User: What is the target, and where does the binder sit?

Expert: It is a winged helix DNA-binding protein from Micromonospora pisi. The site is a mostly helical surface of alanines, threonines and leucines, bordered by charged residues. All structures and binding outcomes here come from computational prediction, not measurement.

User: The target sequence is: MIIMVGAPPVVGALRRRDRPGTVVISEPAPNPIIHTTTRLAIMATLAAVEEMDFSTVRDAAEVSDSVLSKQAAALESAGYLSIRKGHVGRRPRTWLSLTPGGRTALRSHTAALQRILSRAERPDE

The starting minibinder, 89 residues long, is: LIKILKKLKKSTKNYGGEAKKLANKAVKKFKKMLEFAKNKSEEEKKWILRVLIIYFILKLIEAKEKGKISDEDYKKLLSNFKEALKELQ

Folding the sequences together gives this model.
Amino acid sequence: MIIMVGAPPVVGALRRRDRPGTVVISEPAPNPIIHTTTRLAIMATLAAVEEMDFSTVRDAAEVSDSVLSKQAAALESAGYLSIRKGHVGRRPRTWLSLTPGGRTALRSHTAALQRILSRAERPDE
Amino acid sequence: LIKILKKLKKSTKNYGGEAKKLANKAVKKFKKMLEFAKNKSEEEKKWILRVLIIYFILKLIEAKEKGKISDEDYKKLLSNFKEALKELQ
């Protein structure tokens, strides 16, 4: 017996029962790394620009310095955000930007959420 | 884009309490982000606004679950956000 016997066909996973060799191409699922409203706010803010200084992102996302620092580090570790350190005159400055991978992940995540929200409107029979 | 913002701004008069605050915050944030994105293409501006609308729908759901928004205001504001999403396609 195929190890997936009895599994229902699902979007997003290979489920085999009656159609050998057919792969069901799934819709992208929501991305749990960016799903929290704080991380989504940070990424949405950065999507509007090429780069933004730390304090402006902090104010736009309405978080503390320490929260933004931790969230930015997590998003950088996931490959979605780039942190650039530099100076304005002699003062240190930190700049944040969305990587190409981060922009792609944000597009996929919001498309997945939009699809879910659209299905919630339709009555199923 | 300006039509969508005007519609959402106008609709804020239809809500009370927390729903009105959320709707006003959404309009303010939309204007701010479009200002940041002023040099982006029209398609990129539409995408940015879609992301923000989805963000505010999530905030709306959270507020409803916490009992801060009435069923009536929730349904109205959600419907307006979903309509705005359709207009941006």
């Amino acid at each position: 017996m195929i190890i997936m016997v009895g599994a229902p066909p699902v979007v997003g996973a290979l489920r085999r029962r009656d159609r050998p060799g057919t792969v069901v191409i799934s819709e992208p699922a929501p991305n749990p790394i960016i799903h929290t409203t704080t991380r989504l706010a940070i990424m949405a803010t950065l999507a509007a620009v090429e780069e933004m200084d730390f304090s402006t992102v902090r104010d736009a996302a309405e978080v503390s310095d320490s929260v933004l620092s931790k969230q930015a580090a997590a998003l950088e570790s996931a490959g979605y955000l780039s942190i650039r350190k530099g100076h304005v005159g002699r003062r240190p400055r930190t700049w944040l930007s969305l990587t190409p991978g981060g922009r792609t992940a944000l597009r996929s995540h919001t498309a997945a959420l939009q699809r879910i929200l659209s299905r919630a409107e339709r009555p199923d029979e | 884009l300006i039509k969508i913002l005007k519609k959402l701004k106008k609709s804020t008069k239809n809500y009370g309490g927390e729903a009105k605050k959320l709707a006003n915050k959404a309009v303010k944030k939309f204007k701010k982000m479009l200002e940041f994105a002023k040099n982006k293409s029209e398609e990129e501006k539409k995408w940015i606004l879609r992301v923000l609308i989805i963000y505010f729908i999530l905030k709306l759901i959270e507020a409803k679950e916490k009992g801060k928004i009435s069923d009536e205001d929730y349904k109205k504001l959600l419907s307006n956000f979903k309509e705005a999403l359709k207009e941006l396609q």

Call the best design so far the template. How do the binder mutations Y55->L and N80->D fare?

Expert: Y55, on binder helix 3, rests on target T37, L40 and A41; N80 has no lasting contact. Predicted binding is stronger, and both mutations enter the template. L55 keeps the same partners and D80 stays off the target. Leucine may fit this patch more easily than tyrosine, though neither mutation is tested alone.

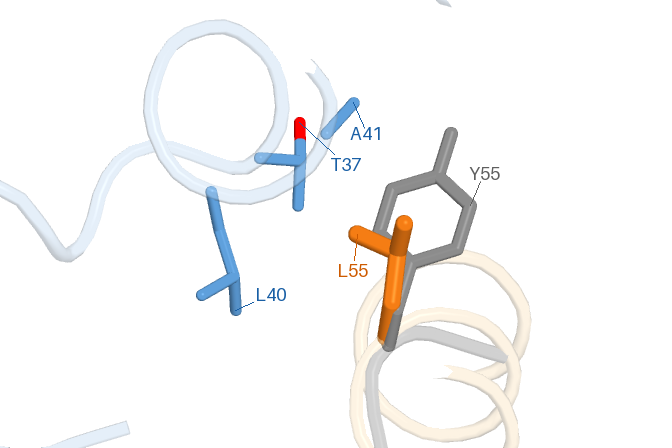
Y55->L beside target T37, L40 and A41, with the old side chain gray, the new one orange and target residues blue. Here and below, any dashes link polar atoms that lie close in one sampled model; the discussion ignores those that don't recur across predictions.

User: What about L55->M with K82->R?

Expert: L55 covers that patch, while K82, on helix 4, lies against target L117 and hydrogen-bonds to its backbone. Computed binding goes down. M55 loses target T37, and R82 only grazes L117, A120 and E121. Either loss could be responsible.

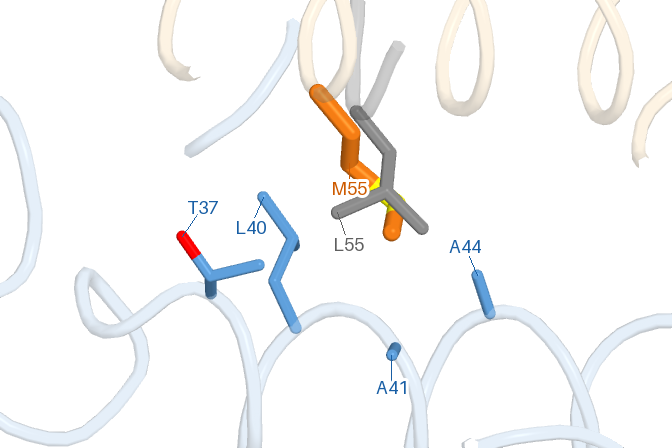
L55->M with target T37, L40, A41 and A44.

User: And M33->F, F36->H, I57->K and K82->E?

Expert: M33 meets target T45, F36 meets V49 and M52, and I57 and K82 share L117. This mutant is far inferior by the score. F33 adds target A44 and A60, H36 keeps its partners, and K57 pairs with target E121. However, E82 loses the backbone bond and sits near that same glutamate, so repulsion may contribute.

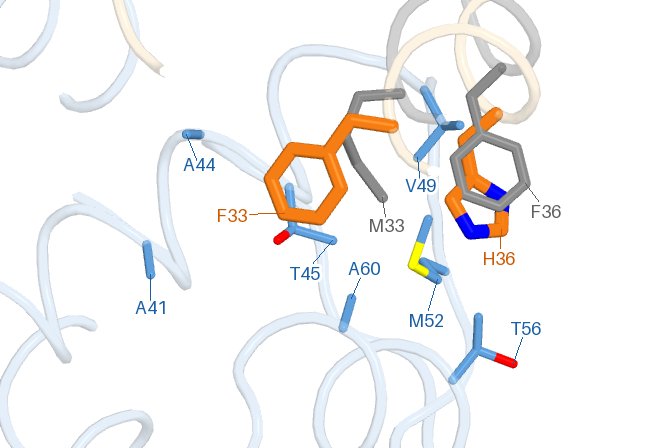
M33->F and F36->H with target T45, V49, M52 and A60.

User: What do R50->K and L58->T do?

Expert: R50 skims target Q114, and L58 leans on target H35. Predicted binding is about the same, so the template stays. K50 remains peripheral, and T58 settles on target T37, perhaps replacing one modest contact with another.

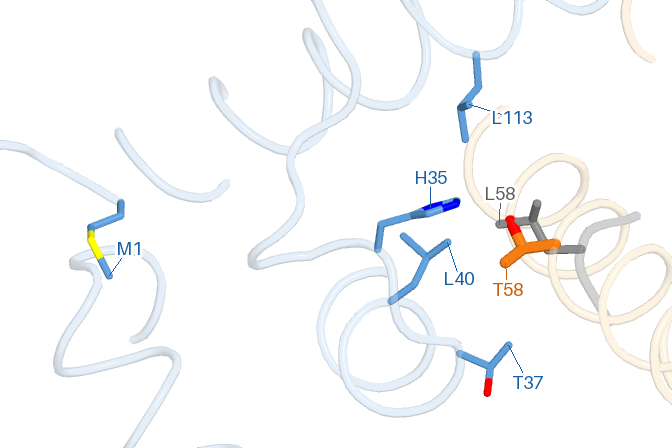
L58->T near target H35 and T37.

User: How about K25->I, I57->N, K82->E and L85->K?

Expert: K25 forms a salt bridge with target E62, I57 and K82 contact L117, and L85 contacts Q114. Predicted binding is weaker. K85 hydrogen-bonds to target Q114, but the salt bridge disappears, N57 hardly reaches L117, and E82 approaches E121. Poorer packing and repulsion are plausible causes.

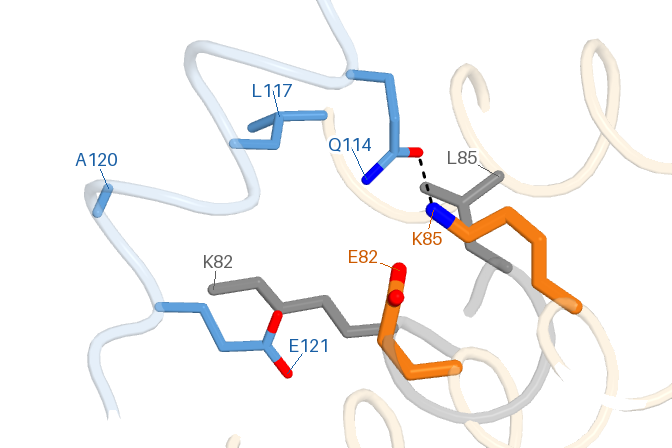
K82->E and L85->K with target Q114, L117 and E121.

User: Suppose K25->I comes with K29->H, L58->V and K82->R.

Expert: K25 and K29 pair with target E62, and K29 also bonds to the target's A60 backbone. L58 touches target H35, and K82 holds L117. The mutant is inferior by the score. H29 keeps its backbone bond, while V58 moves to target T37 and R82 to E121. Losing the salt bridges or the L117 bond may explain it.

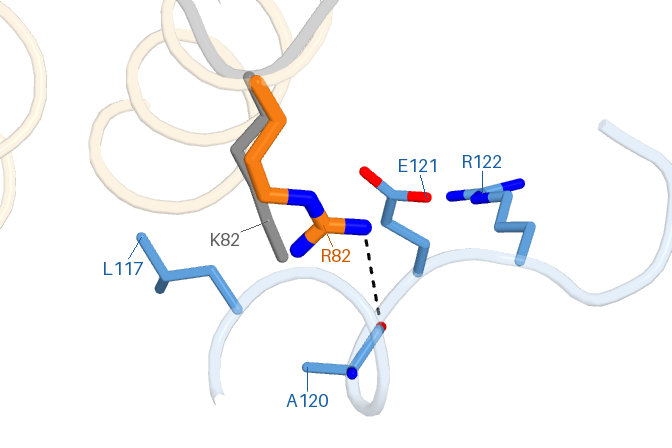
K82->R beside target L117, A120 and E121.

User: What happens with I54->K and K82->A?

Expert: I54 nestles among target T110, L113 and Q114, and K82 holds L117. Computed binding goes down sharply. K54 bonds to the target's T110 backbone but leaves L113, and A82 has no stable partner. Placing a charge in a largely nonpolar spot probably compounds the loss of K82.

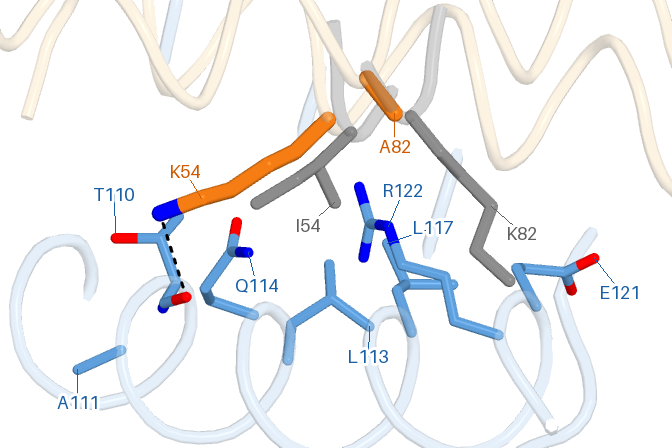
I54->K and K82->A with target T110, L113, Q114 and L117.

User: And A37->K with K82->R?

Expert: A37, on helix 2, sits against target A48, and K82 against L117. Predicted binding is much weaker. R82 retains the backbone bond here, but K37 finds no steady partner, and its neighbours lose target T45, M52 and E50. This suggests lysine is too large for such a close approach.

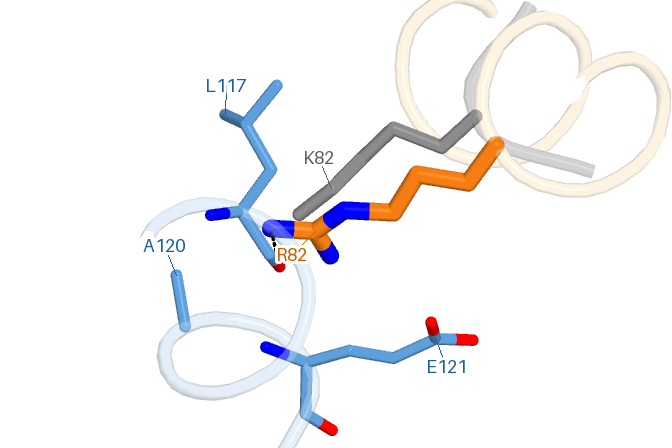
K82->R with target L117, A120 and E121.

User: What of M33->Q, W47->F, L55->R and Q89->S?

Expert: M33 touches target T45; W47 spans A47, R103, L106 and R107; L55 covers the T37 patch; Q89 brushes Q114. Computed binding holds roughly level, and the template is kept. F47 retains target L106 and R107, R55 still covers its patch, and Q33, R55 and S89 all make hydrogen bonds. These may offset losses such as K25's salt bridge.

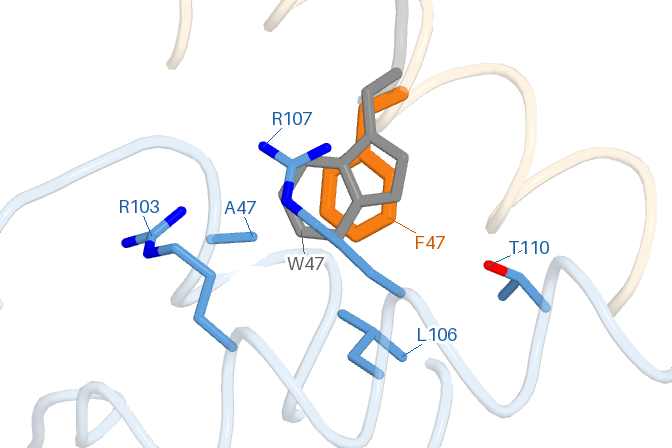
W47->F near target A47, R103, L106 and R107.

User: How do A37->D, K40->M, E44->Q and K82->F fare?

Expert: A37 meets target A48, K40 pairs with E50, E44 pairs with R103 and R107, and K82 holds L117. By the score, the mutant is greatly inferior. The binder cannot be placed reliably, so its new contacts are unknown. Crowding A48 with an acid while removing salt bridges is one possible cause.

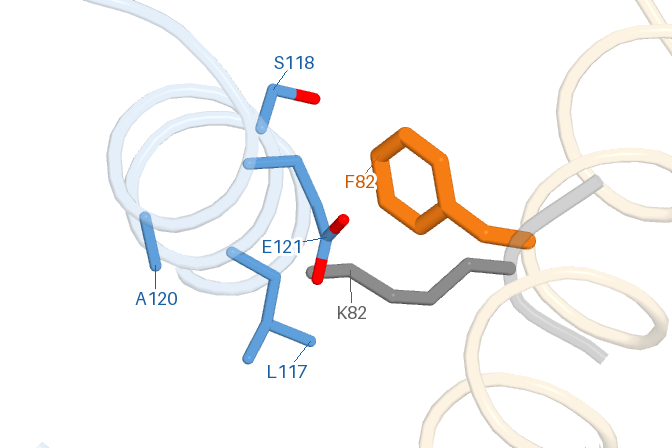
K82->F with target L117, S118, A120 and E121.

User: Consider E44->D, V51->I, L55->F and L58->A.

Expert: E44 bridges those target arginines, V51 fits against A44, L106 and T110, L55 covers the T37 patch, and L58 meets H35. Computed binding goes far down. D44 keeps only target R107, I51 keeps its partners, F55 loses L40, and A58 disengages. Extra bulk at binder positions 51 and 55 may keep helix 3 from seating well.

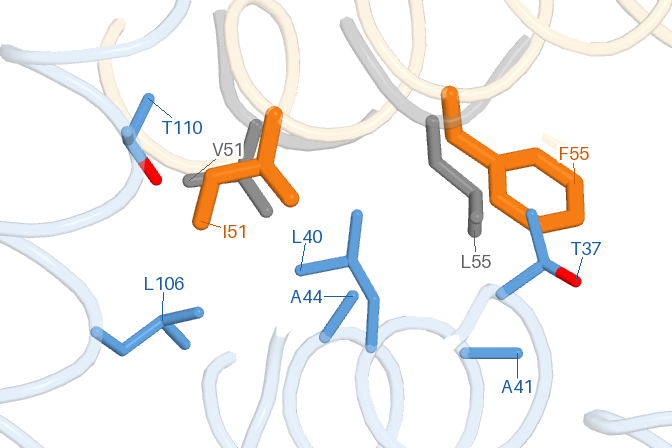
V51->I and L55->F with target T37, L40, A44 and L106.

User: What about M33->A, F36->N, L58->A and I69->V?

Expert: M33 contacts target T45, F36 contacts V49 and M52, L58 contacts H35, and I69 has no regular partner. The mutant is about equal by the score and is not carried forward. N36 keeps target V49, both alanines make only glancing contact, and V69 stays clear. The larger side chains therefore seem dispensable.

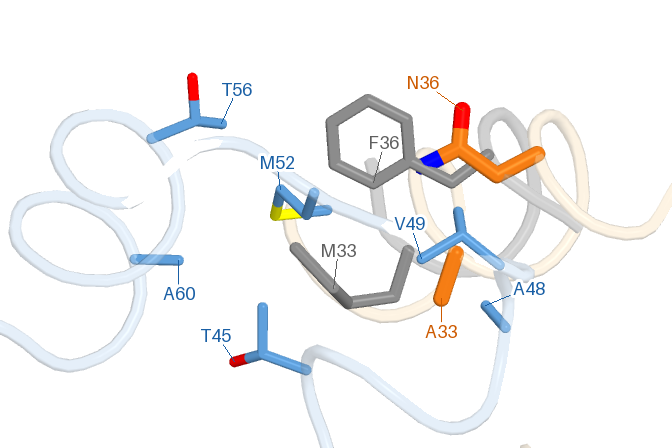
F36->N and M33->A with target T45, A48, V49 and M52.

User: And K29->Y, K40->F, I48->Q and I54->Y?

Expert: K29 engages target A60 and E62, K40 pairs with E50, I48 covers A47 and A48, and I54 lies among T110, L113 and Q114. Predicted binding is far weaker. No trustworthy arrangement emerges, so contacts cannot explain this. The isoleucine sites may tolerate polarity or bulk poorly.

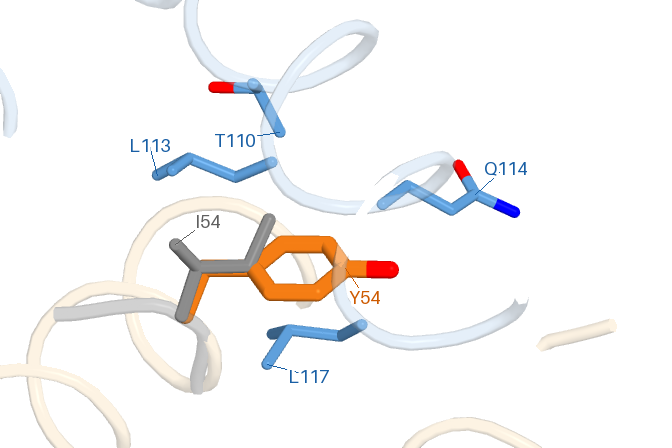
I54->Y with target T110, L113, Q114 and L117.

User: What follows from K25->I, I57->R, L58->E and K59->V?

Expert: The original residues touch target E62, L117, H35 and T37, respectively. Computed binding goes down steeply. R57 still meets target L117, but I25 and V59 lose contact, E58 only skims T37, and binder K82 loses its backbone bond. New charges along this largely nonpolar face probably unsettle it.

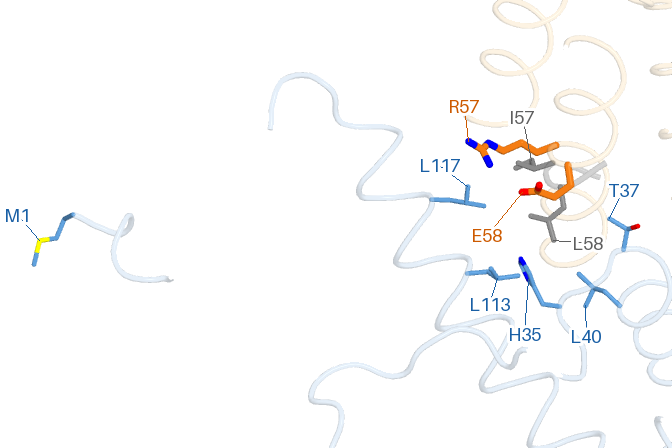
L58->E and I57->R with target H35, T37, L113 and L117.

User: How about A37->M, R50->M, V51->L and K82->E?

Expert: A37 meets target A48, R50 grazes Q114, V51 contacts A44, L106 and T110, and K82 holds L117. The result is far inferior by the score. Both methionines keep the old contacts and L51 adds target L40, but E82 disengages and binder I54 loses T110. Crowding at binder positions 37 and 51 could add to the loss of K82.

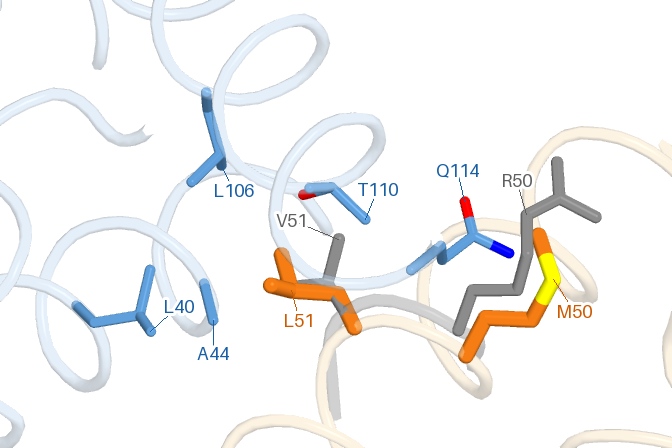
V51->L and R50->M with target L40, A44, L106, T110 and Q114.

User: What do K25->R, K40->H, E44->M and L58->V give?

Expert: K25 pairs with target E62, K40 with E50, and E44 with R103 and R107, while L58 touches H35. Predicted binding is much weaker. R25 preserves its salt bridge, H40 bonds to the target's A48 backbone, M44 scarcely reaches R107, and V58 shifts to T37. The missing charge pairs of K40 and E44 are the likeliest cause.

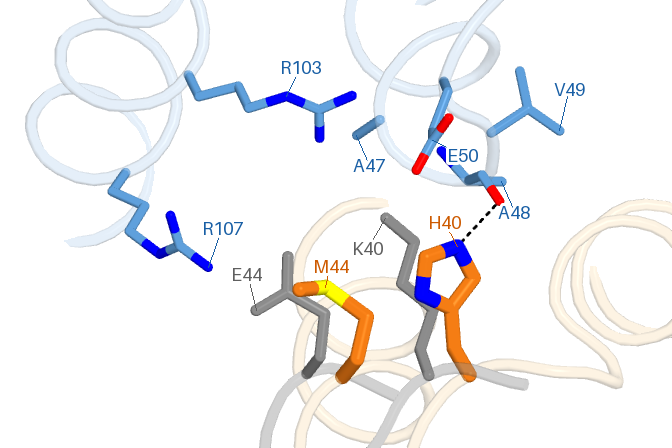
K40->H and E44->M with target A48, E50, R103 and R107.

User: And W47->Q with I57->D?

Expert: W47 spreads across target A47, R103, L106 and R107, and I57 rests on L117. Computed binding goes down a long way. The binder shifts, Q47 merely brushes target R107, and D57, still on L117, lies near E121. Lost aromatic packing and charge repulsion may both count.

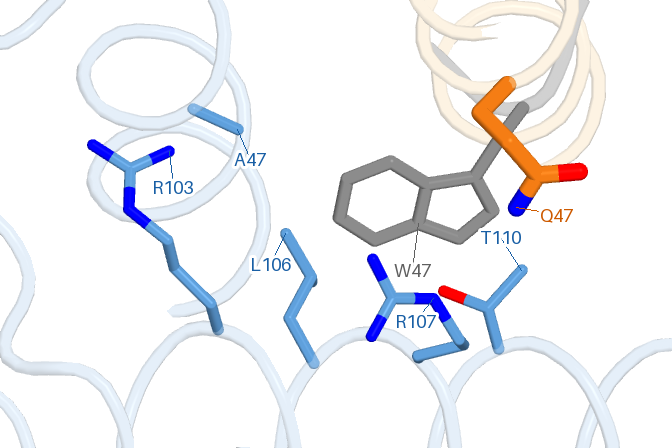
W47->Q with target A47, R103, L106 and R107.

User: What happens with E18->R, K29->N, W47->F and I61->Y?

Expert: E18 and I61 have no lasting target contact, K29 engages target A60 and E62, and W47 covers A47, R103, L106 and R107. This mutant is superior by the score and becomes the template. F47 lies on target L106, R107 and T110, N29 grazes A60, and binder M33 gains A60, while R18 and Y61 stay uninvolved. Phenylalanine may seat better, but it also appears in a mutant with level predicted binding, so the credit is unresolved.

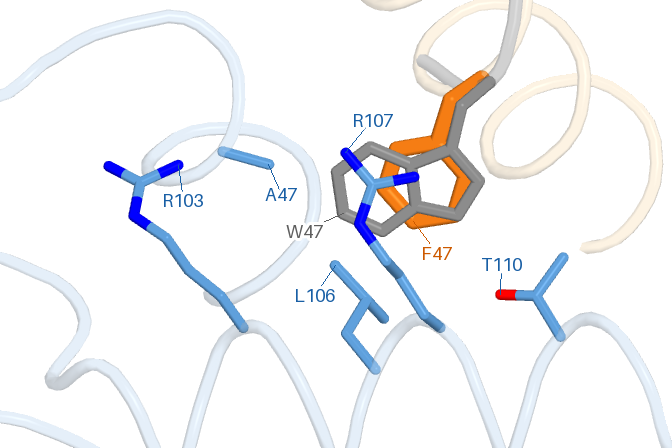
W47->F with target L106, R107 and T110.

User: Which design is best overall?

Expert: That template, whose predicted binding is stronger than the start's and whose interface is modelled with confidence. It carries E18->R, K29->N, W47->F, Y55->L, I61->Y and N80->D.

Its sequence is: LIKILKKLKKSTKNYGGRAKKLANKAVKNFKKMLEFAKNKSEEEKKFILRVLIILFILKLYEAKEKGKISDEDYKKLLSDFKEALKELQ

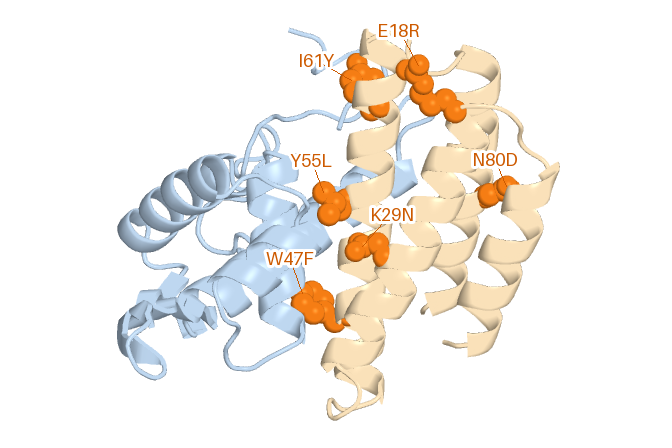
The whole final complex, with the target pale blue, the binder pale orange and side chains that differ from the start as orange spheres.

User: What does this target want from a binder?

Expert: Because the mutations come in groups, preferences at single positions are inferences. The predictions favor a nonpolar face on binder helix 3: an aromatic at 47 against target L106 and R107, I48 over A47 and A48, compact V51 against A44, I54 beside L113, L55 on T37, L40 and A41, and I57 on L117. On helix 2, they favor tiny A37 facing target A48.

Around that core, they favor binder K40 paired with target E50, binder E44 near the target arginines, and binder K82 bonded to the L117 backbone. Binder positions 29, 33, 36 and 58 look more forgiving.

They disfavor larger residues at binder positions 37 and 51, polar or charged ones at 54 and 57, loss of the ring at 47, and replacement of K40, E44 or K82, including an acid at 82 beside target E121.